# Designing a minibinder against a YqcC family protein

A tryptophan on a helix, with phenylalanines and methionines nearby, marks this site on the target, a YqcC family protein from Thalassomonas. The binder is a helical miniprotein of 84 residues. All structures and binding outcomes here are computed, not measured.

Target sequence: MNTRLHQKTSTLLSRLTTELKHQQLWQLSAVPAKALQSSQPFCCDTLTFEQWLQFVFIPKLGQMAEQKLPLPTNMALCPMAEEAFKHRGQAVAELVDIIGDLDELLSGKRAQTLFVKSS

Starting binder sequence: MDREERREYLKQILEGMANMLYVFGDPDAQEAIRFLERVIRRLERGEDVREPIEEYLRRVKPYEPGIAFFMVRYLVREVRRLEQ

Here is the predicted structure of the unmutated complex.
């Protein structure tokens, strides 16, 4: 089990949380319990993408990293993040980069098309 | 990247999405996983992928600011690129 991978994952999740707060995409209130009881994939009929990051993705991956459990070796979050946030323009460049870093760290691939650094 | 390379790349992205759904999804994630697997199989065989996408949209009707909506928006855009 690669403890450096778990540490890097925890670090990226902390950066993601901080950036979501900076972009005012992190809510202080809990979601209603019924929003988490959706009959649709990802609670897709009840949670916004940023709520899914805050209440599903970050807690689950964070728990896996903290408990040294096997981490996913294939993931593609950045394409959906780009669709969700591209209307915000350059302001979300750091947010998209962090999510691209997570994809690259865990899967070895980065499907990022926005805000890509030259060279 | 030529059309065949783009098709393989899209397949790899969809495999990552399906695995993410498996790891992080709620009990209903299996429908979205089955959907992605159908599209992946069609891509592998060089078959049309529009039918599975249209069927999923009719049945699921994803909430527009939700993850499934953005998943489908990405997929529709990339399929159009493959057809060009």
């Amino acid at each position: 089990m690669n403890t450096r991978l778990h540490q890097k994952t925890s670090t990226l999740l902390s950066r993601l949380t901080t950036e979501l707060k900076h972009q005012q995409l992190w809510q202080l209130s809990a979601v209603p319990a019924k929003a988490l009881q959706s009959s649709q994939p990802f609670c897709c009929d009840t949670l916004t993408f940023e709520q899914w990051l805050q209440f599903v993705f970050i807690p689950k991956l964070g728990q896996m990293a903290e408990q040294k459990l096997p981490l996913p070796t294939n993931m593609a979050l950045c394409p959906m993040a780009e669709e969700a946030f591209k209307h915000r323009g350059q302001a979300v460049a750091e947010l998209v980069d962090i999510i691209g870093d997570l994809d690259e760290l865990l899967s070895g691939k980065r499907a990022q098309t926005l805000f890509v650094k030259s060279s | 990247m030529d059309r065949e390379e783009r098709r393989e790349y899209l397949k790899q992205i969809l495999e990552g999405m399906a695995n993410m759904l498996y790891v992080f999804g709620d009990p209903d994630a299996q429908e979205a996983i089955r959907f992605l697997e159908r599209v992946i199989r069609r891509l592998e065989r060089g078959e049309d992928v529009r039918e599975p996408i249209e069927e999923y949209l009719r049945r699921v009707k994803p909430y527009e600011p939700g993850i499934a909506f953005f998943m489908v928006r990405y997929l529709v855009r990339e399929v159009r690129r493959l057809e060009q």

1. What is the net effect on binding when the starting design takes I67S and R77N? A large predicted loss. On binder helix 4, I67 lies against target F49, W52 and M80, while R77 forms a salt bridge with target E83. Serine only grazes target C44, and neutral asparagine cannot keep the bridge. Either loss could be responsible, and neither change is kept.

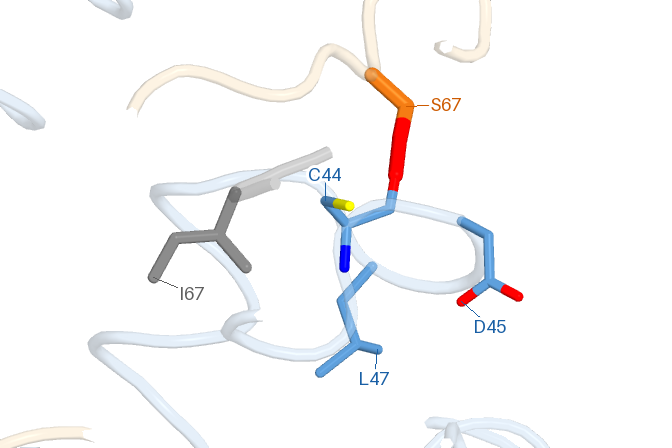
I67S near target C44, D45 and L47, with the old binder laid onto the new pose, the old side chain gray, the new one orange and target residues blue. Dashes in these pictures mark polar contacts in a single prediction; the description keeps to bonds found in a majority of the models.

2. Is the candidate with M17S, I67A and F70Y better, worse or the same as the starting design? Worse, by prediction. On binder helix 1, serine gives up methionine's contacts with target P79 and M80. Alanine reaches only target F49, while tyrosine keeps the same partners as phenylalanine. Reduced nonpolar contact is a plausible cause, though no change is isolated.

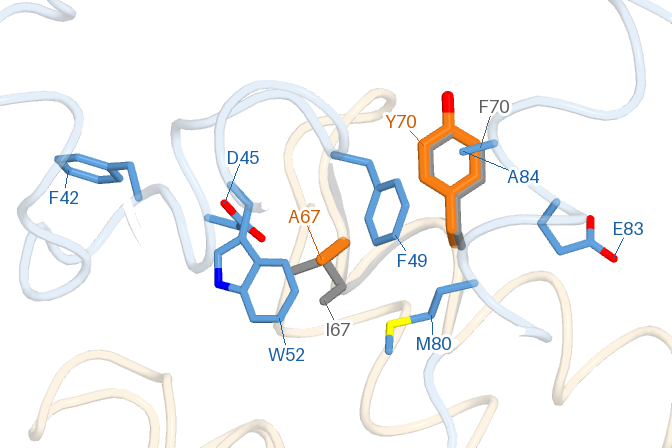
F70Y and I67A with target F49, W52, M80, E83 and A84.

3. Do F24E, D26E and R77V improve complementarity with the target? No, predicted binding worsens greatly. Beforehand, binder F24 nestles among target W52, F57, K60, L61 and P72, and binder D26 hydrogen-bonds to the backbone of target C43. The candidate cannot be placed reliably, so its contacts are unknown. Burying a charge in a largely nonpolar pocket and removing the binder's R77 salt bridge are both likely costs.

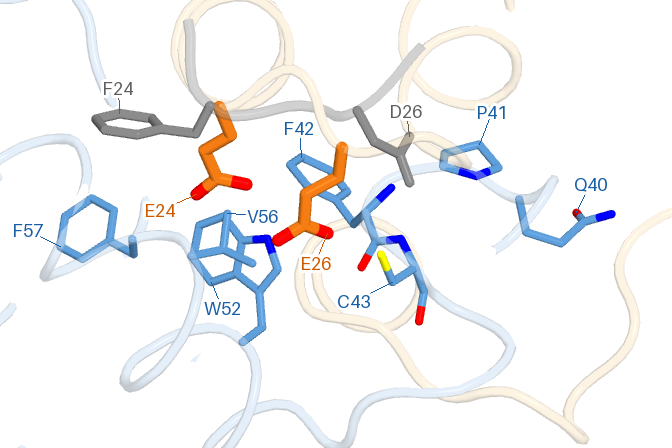
F24E and D26E laid onto the earlier design's pose, near target F42, C43, W52 and F57.

4. How does binding respond to D26F, D28S and A29F? No net effect is predicted. In the binder loop, F26 trades the hydrogen bond to target C43 for contact with target L36, Q37, L47 and V56. Binder S28 bonds to the backbone of target S38, and F29 on binder helix 2 just brushes target W52. Gains and losses may cancel, and the starting design stays.

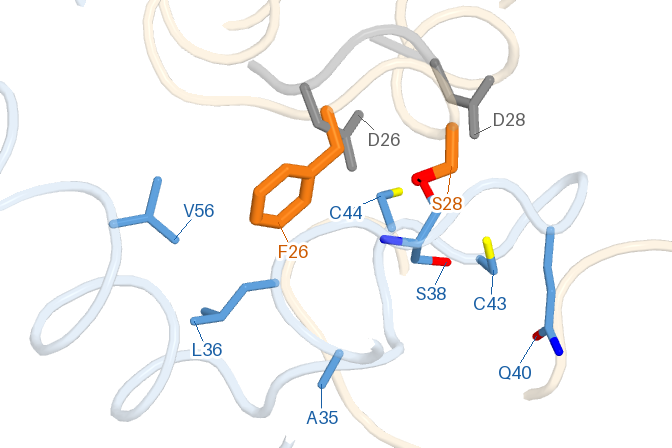
D26F and D28S with target L36, S38, C43 and V56.

5. Does M20L make the binder better, worse or the same? About the same, as modelled. On helix 1, methionine touches target M75, L77 and M80. Leucine keeps M75 and L77 and exchanges M80 for target W52 and F57, suggesting that this patch accepts more than one nonpolar shape.

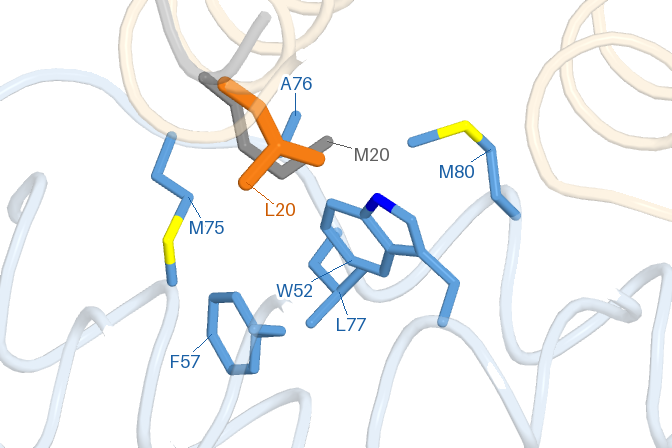
M20L among target W52, F57, M75, L77 and M80.

6. Do M20F and R77Q improve the fit at the interface? No, computed binding is far weaker. Phenylalanine keeps methionine's partners and adds target F42, W52 and F57, but glutamine loses the salt bridge to target E83. Every candidate lacking binder R77 has fared far worse, which points to the arginine, although it is never changed alone.

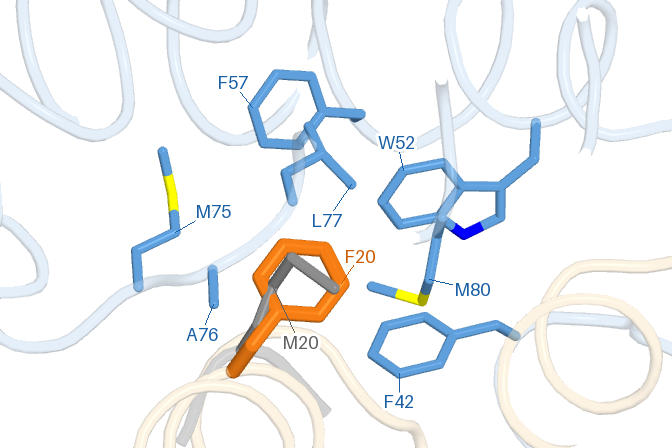
M20F with target F42, W52, F57, M75, L77 and M80.

7. What is the net effect of D28N, P65G and G66S? A predicted gain, making this the best design so far. All three sit in binder loops. Where aspartate only skims target P41, asparagine hydrogen-bonds to the backbone of target S38 and meets S39 and Q40, perhaps because its amide can donate a hydrogen bond. Glycine retains proline's backbone bond to target F49, and serine settles against target C44. Binder E31 also reaches target P41, and binder R59 bonds to target Q40. The changes carry forward together, with the credit undivided.

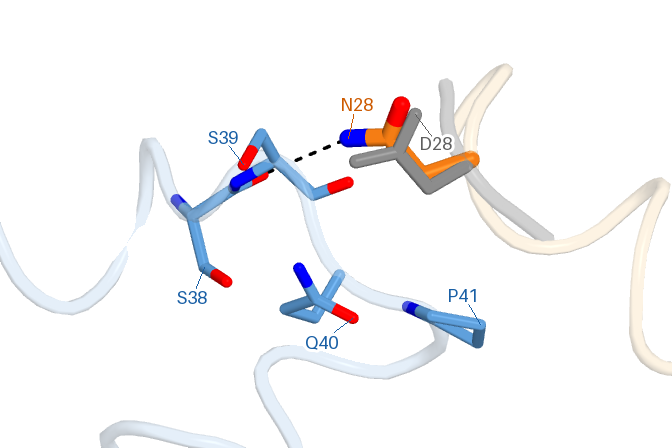
D28N beside target S38, S39, Q40 and P41.

8. Is the candidate with M20W, L21M and Y74T better, worse or the same as the best design so far? The prediction is about the same. Tryptophan gains target F42 and W52 but leaves L77, and methionine touches target F42 as leucine does. Threonine stays against target P79 and bonds to its backbone. Other helix 1 contacts come and go, so the interface seems rearranged without benefit.

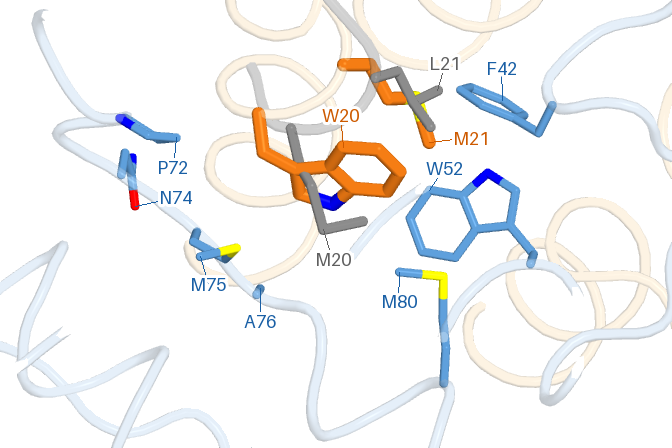
M20W and L21M with target F42, W52, M75 and M80.

9. Do E15A and F24L improve complementarity? No, predicted binding is essentially unchanged. Binder position 15 hardly reaches target N74 with either side chain. Leucine still contacts target W52, F57 and K60, though no longer L61 or P72. A smaller nonpolar residue apparently serves this pocket adequately.

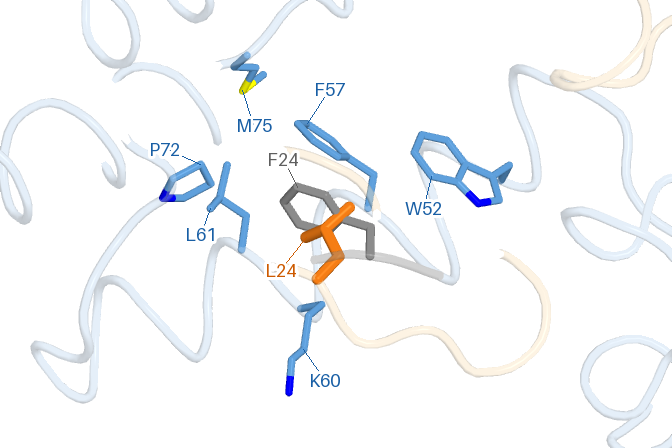
F24L with target W52, F57, K60, L61 and P72.

10. What happens to binding with L21P and Y74W? A net loss is predicted. Proline keeps leucine's contact with target F42, and tryptophan adds target E83 to tyrosine's P79. Meanwhile binder F24 loses target P72, and binder E31 loses target P41. Proline lacks the backbone hydrogen a helix needs, so strain in helix 1 is a reasonable, unproven explanation.

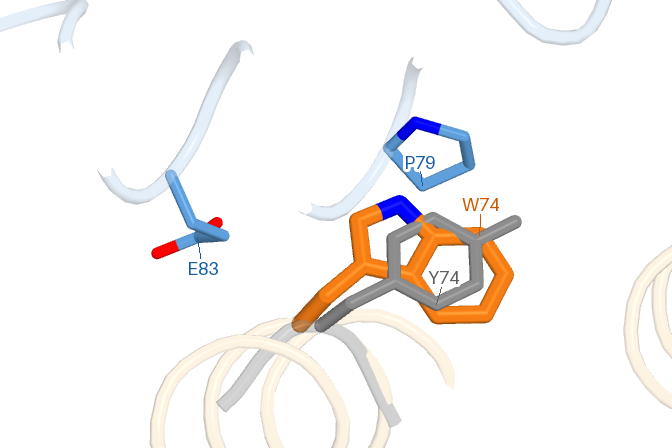
Y74W beside target P79 and E83.

11. Is A68L better, worse or the same for binding? Better, by prediction, and it joins the best design so far. Alanine on helix 4 scarcely reaches target C44, whereas leucine rests against P41, F42 and C44 of the target loop. Binder A29 also gains contact with target F42. This lone change earns the credit, probably by filling nonpolar space that alanine leaves open.

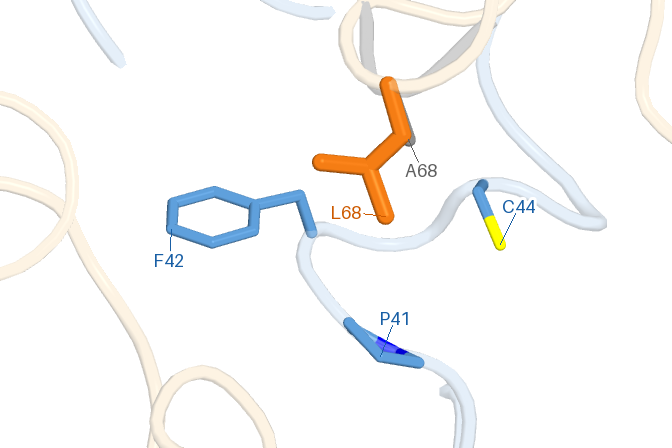
A68L with target P41, F42 and C44.

12. Do V23M, N28Q and I67M improve the match to the target? No, modelled binding stays about level. Binder M67 keeps isoleucine's partners, target F42, F49, W52 and M80. Binder M23 still touches target P72 but loses a backbone hydrogen bond to target K60. Glutamine loses the bonds to target S38 and S39 while adding contact with P41, so those bonds appear dispensable here.

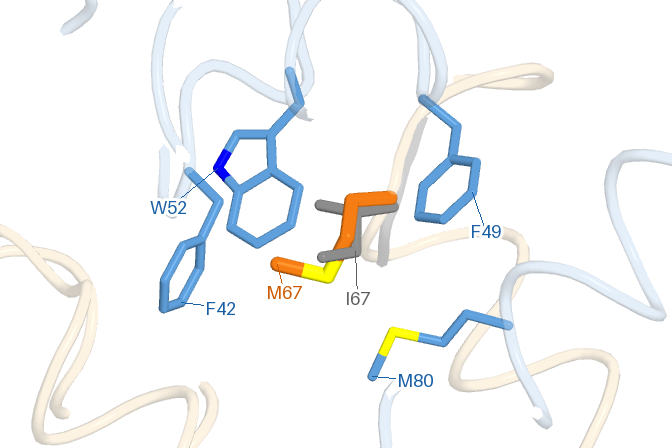
I67M among target F42, F49, W52 and M80.

13. What is the net effect of S66A? A loss in predicted binding. Both side chains lie against target C44, so the direct contact does not explain it. Elsewhere, binder A29, E31 and R59 lose target F42, P41 and Q40, respectively. The serine hydroxyl may help hold the binder loop in a shape that supports those contacts.

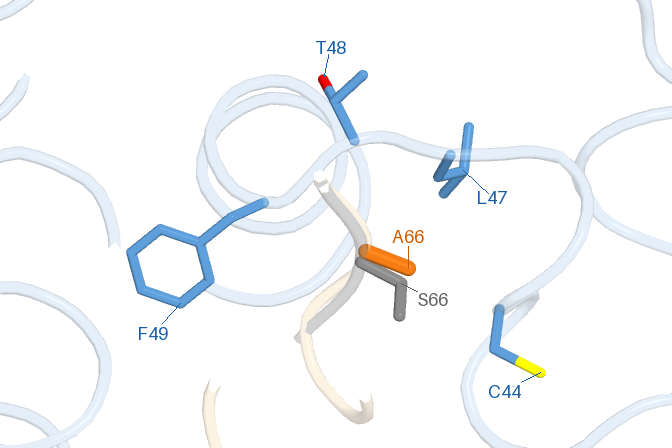
S66A near target C44, L47, T48 and F49.

14. Do N28V and F70K leave the binder better, worse or the same? Worse, as computed. Valine has no polar group to replace asparagine's bonds to the target backbone at S38 and S39, and it touches target P41 instead. Lysine keeps target M80, E83 and A84 but loses phenylalanine's aromatic neighbor, target F49. The bond from binder R59 to target Q40 also goes. Either change could carry the cost.

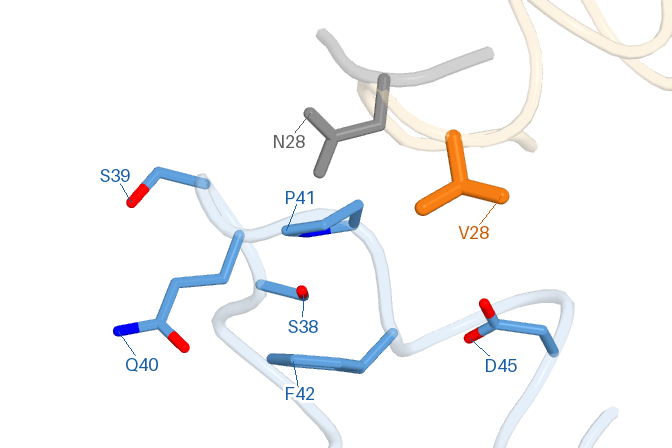
N28V near target S38, S39, Q40 and P41.

15. Do E15Q, G65N and R73K improve complementarity? No, binding is expected to be about the same. Glutamine remains at the fringe near target N74, and lysine touches target E83 as arginine does. Asparagine adds contact with target T48 and preserves the backbone bond to target F49, which needs no particular side-chain group.

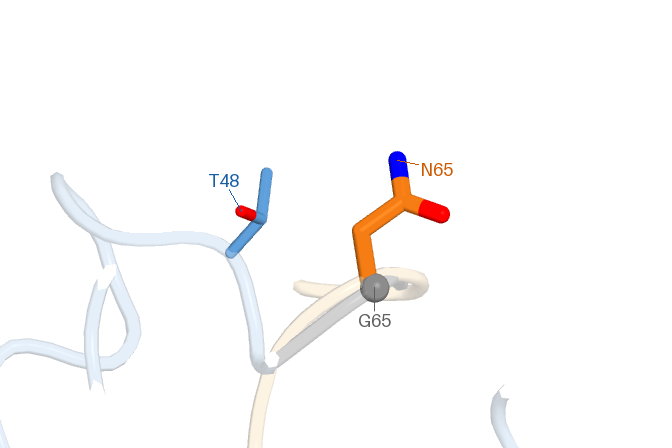
G65N beside target T48.

16. What does Y9E do to binding overall? No net effect is predicted. In the best design so far, this helix 1 tyrosine only grazes target R110 and A111. Glutamate makes no lasting contact, despite that nearby arginine, so the position seems to contribute little.

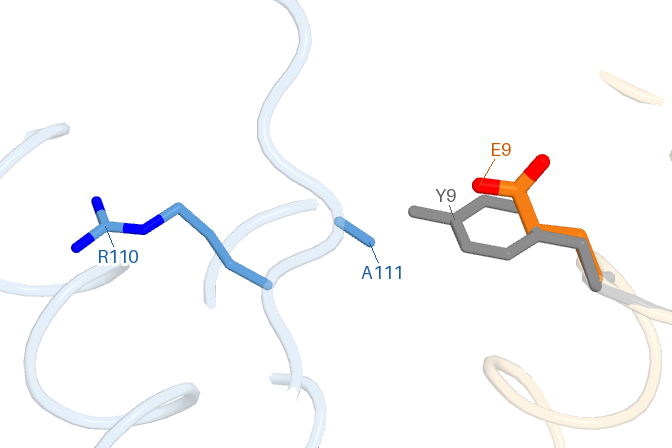
Y9E near target R110 and A111.

17. Is the candidate with G65A and M71Y better, worse or the same? Far worse, by prediction. Binder position 65 loses its backbone bond to target F49, while tyrosine, like methionine, touches target M80. The binder shifts, and its N19 switches its hydrogen bond from target N74 to T73. Since proline and asparagine at 65 both keep the F49 bond, the bulky tyrosine may be the cause, but the changes are not separated.

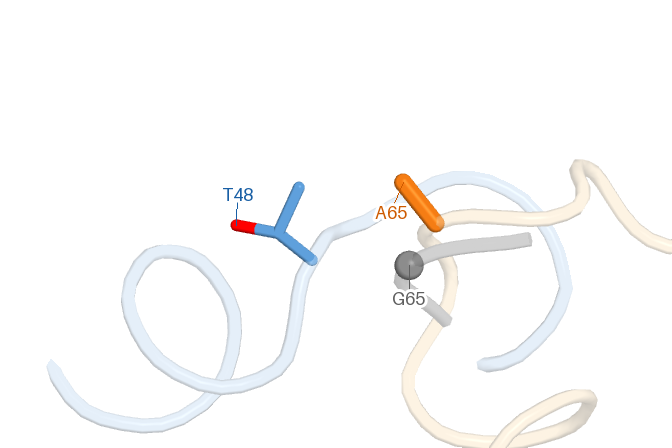
G65A beside target T48.

18. Do G25S and I67A improve the fit with the target? Yes, predicted binding improves, and both are kept. On helix 1, glycine hardly meets target F42, whereas serine lies against it and hydrogen-bonds to its backbone. Alanine loses target M80 but retains F42, F49 and W52. I67A also appears in the weaker candidate 2, so the accompanying changes probably matter. The new hydrogen bond may help, though neither change is isolated.

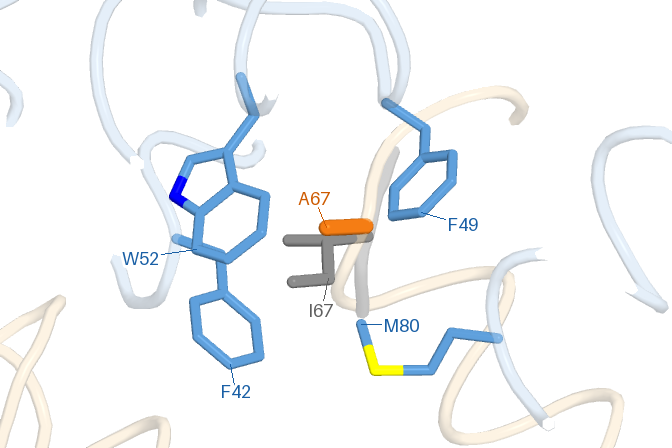
I67A with target F42, F49, W52 and M80.

Candidate 18 is the best design overall. It carries G25S, D28N, P65G, G66S, I67A and A68L, has a confidently modelled interface, and is predicted to bind far better than the starting design.

Final binder sequence: MDREERREYLKQILEGMANMLYVFSDPNAQEAIRFLERVIRRLERGEDVREPIEEYLRRVKPYEGSALFFMVRYLVREVRRLEQ

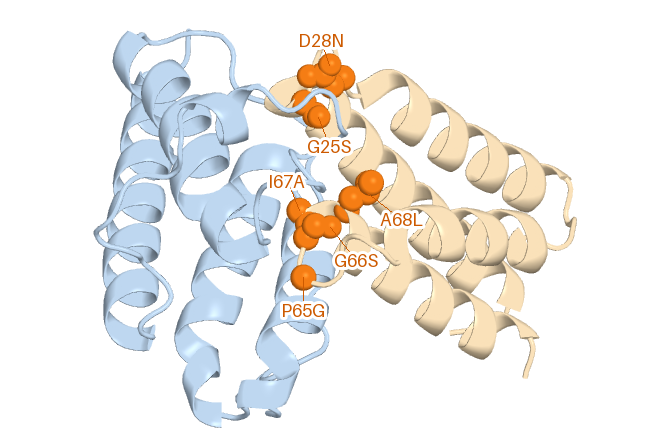
The whole final complex, with the target pale blue, the binder pale orange and side chains that differ from the start as orange spheres.

The predictions favor a nonpolar center against target F42, F49, W52, F57 and the nearby methionines, supplied by binder M20, F24, A67, L68, F70 and M71. Leucine at binder position 68 is the clearest individual gain. Leucine also appears tolerated at 20 and 24, and 67 accepts isoleucine, methionine or, in the final setting, alanine.

Around that center, they favor hydrogen bonds to the target backbone: binder S25 to target F42, binder N28 to target S38, and the binder backbone at 65 to target F49. They also favor serine over alanine at binder position 66, and arginine at 77 opposite target E83.

The remaining cautions are inferred from combined changes. On the binder, the predictions argue against replacing R77, placing a charge at 24 or 70, putting proline in helix 1, trimming M17 and I67 together, and pairing alanine at 65 with tyrosine at 71.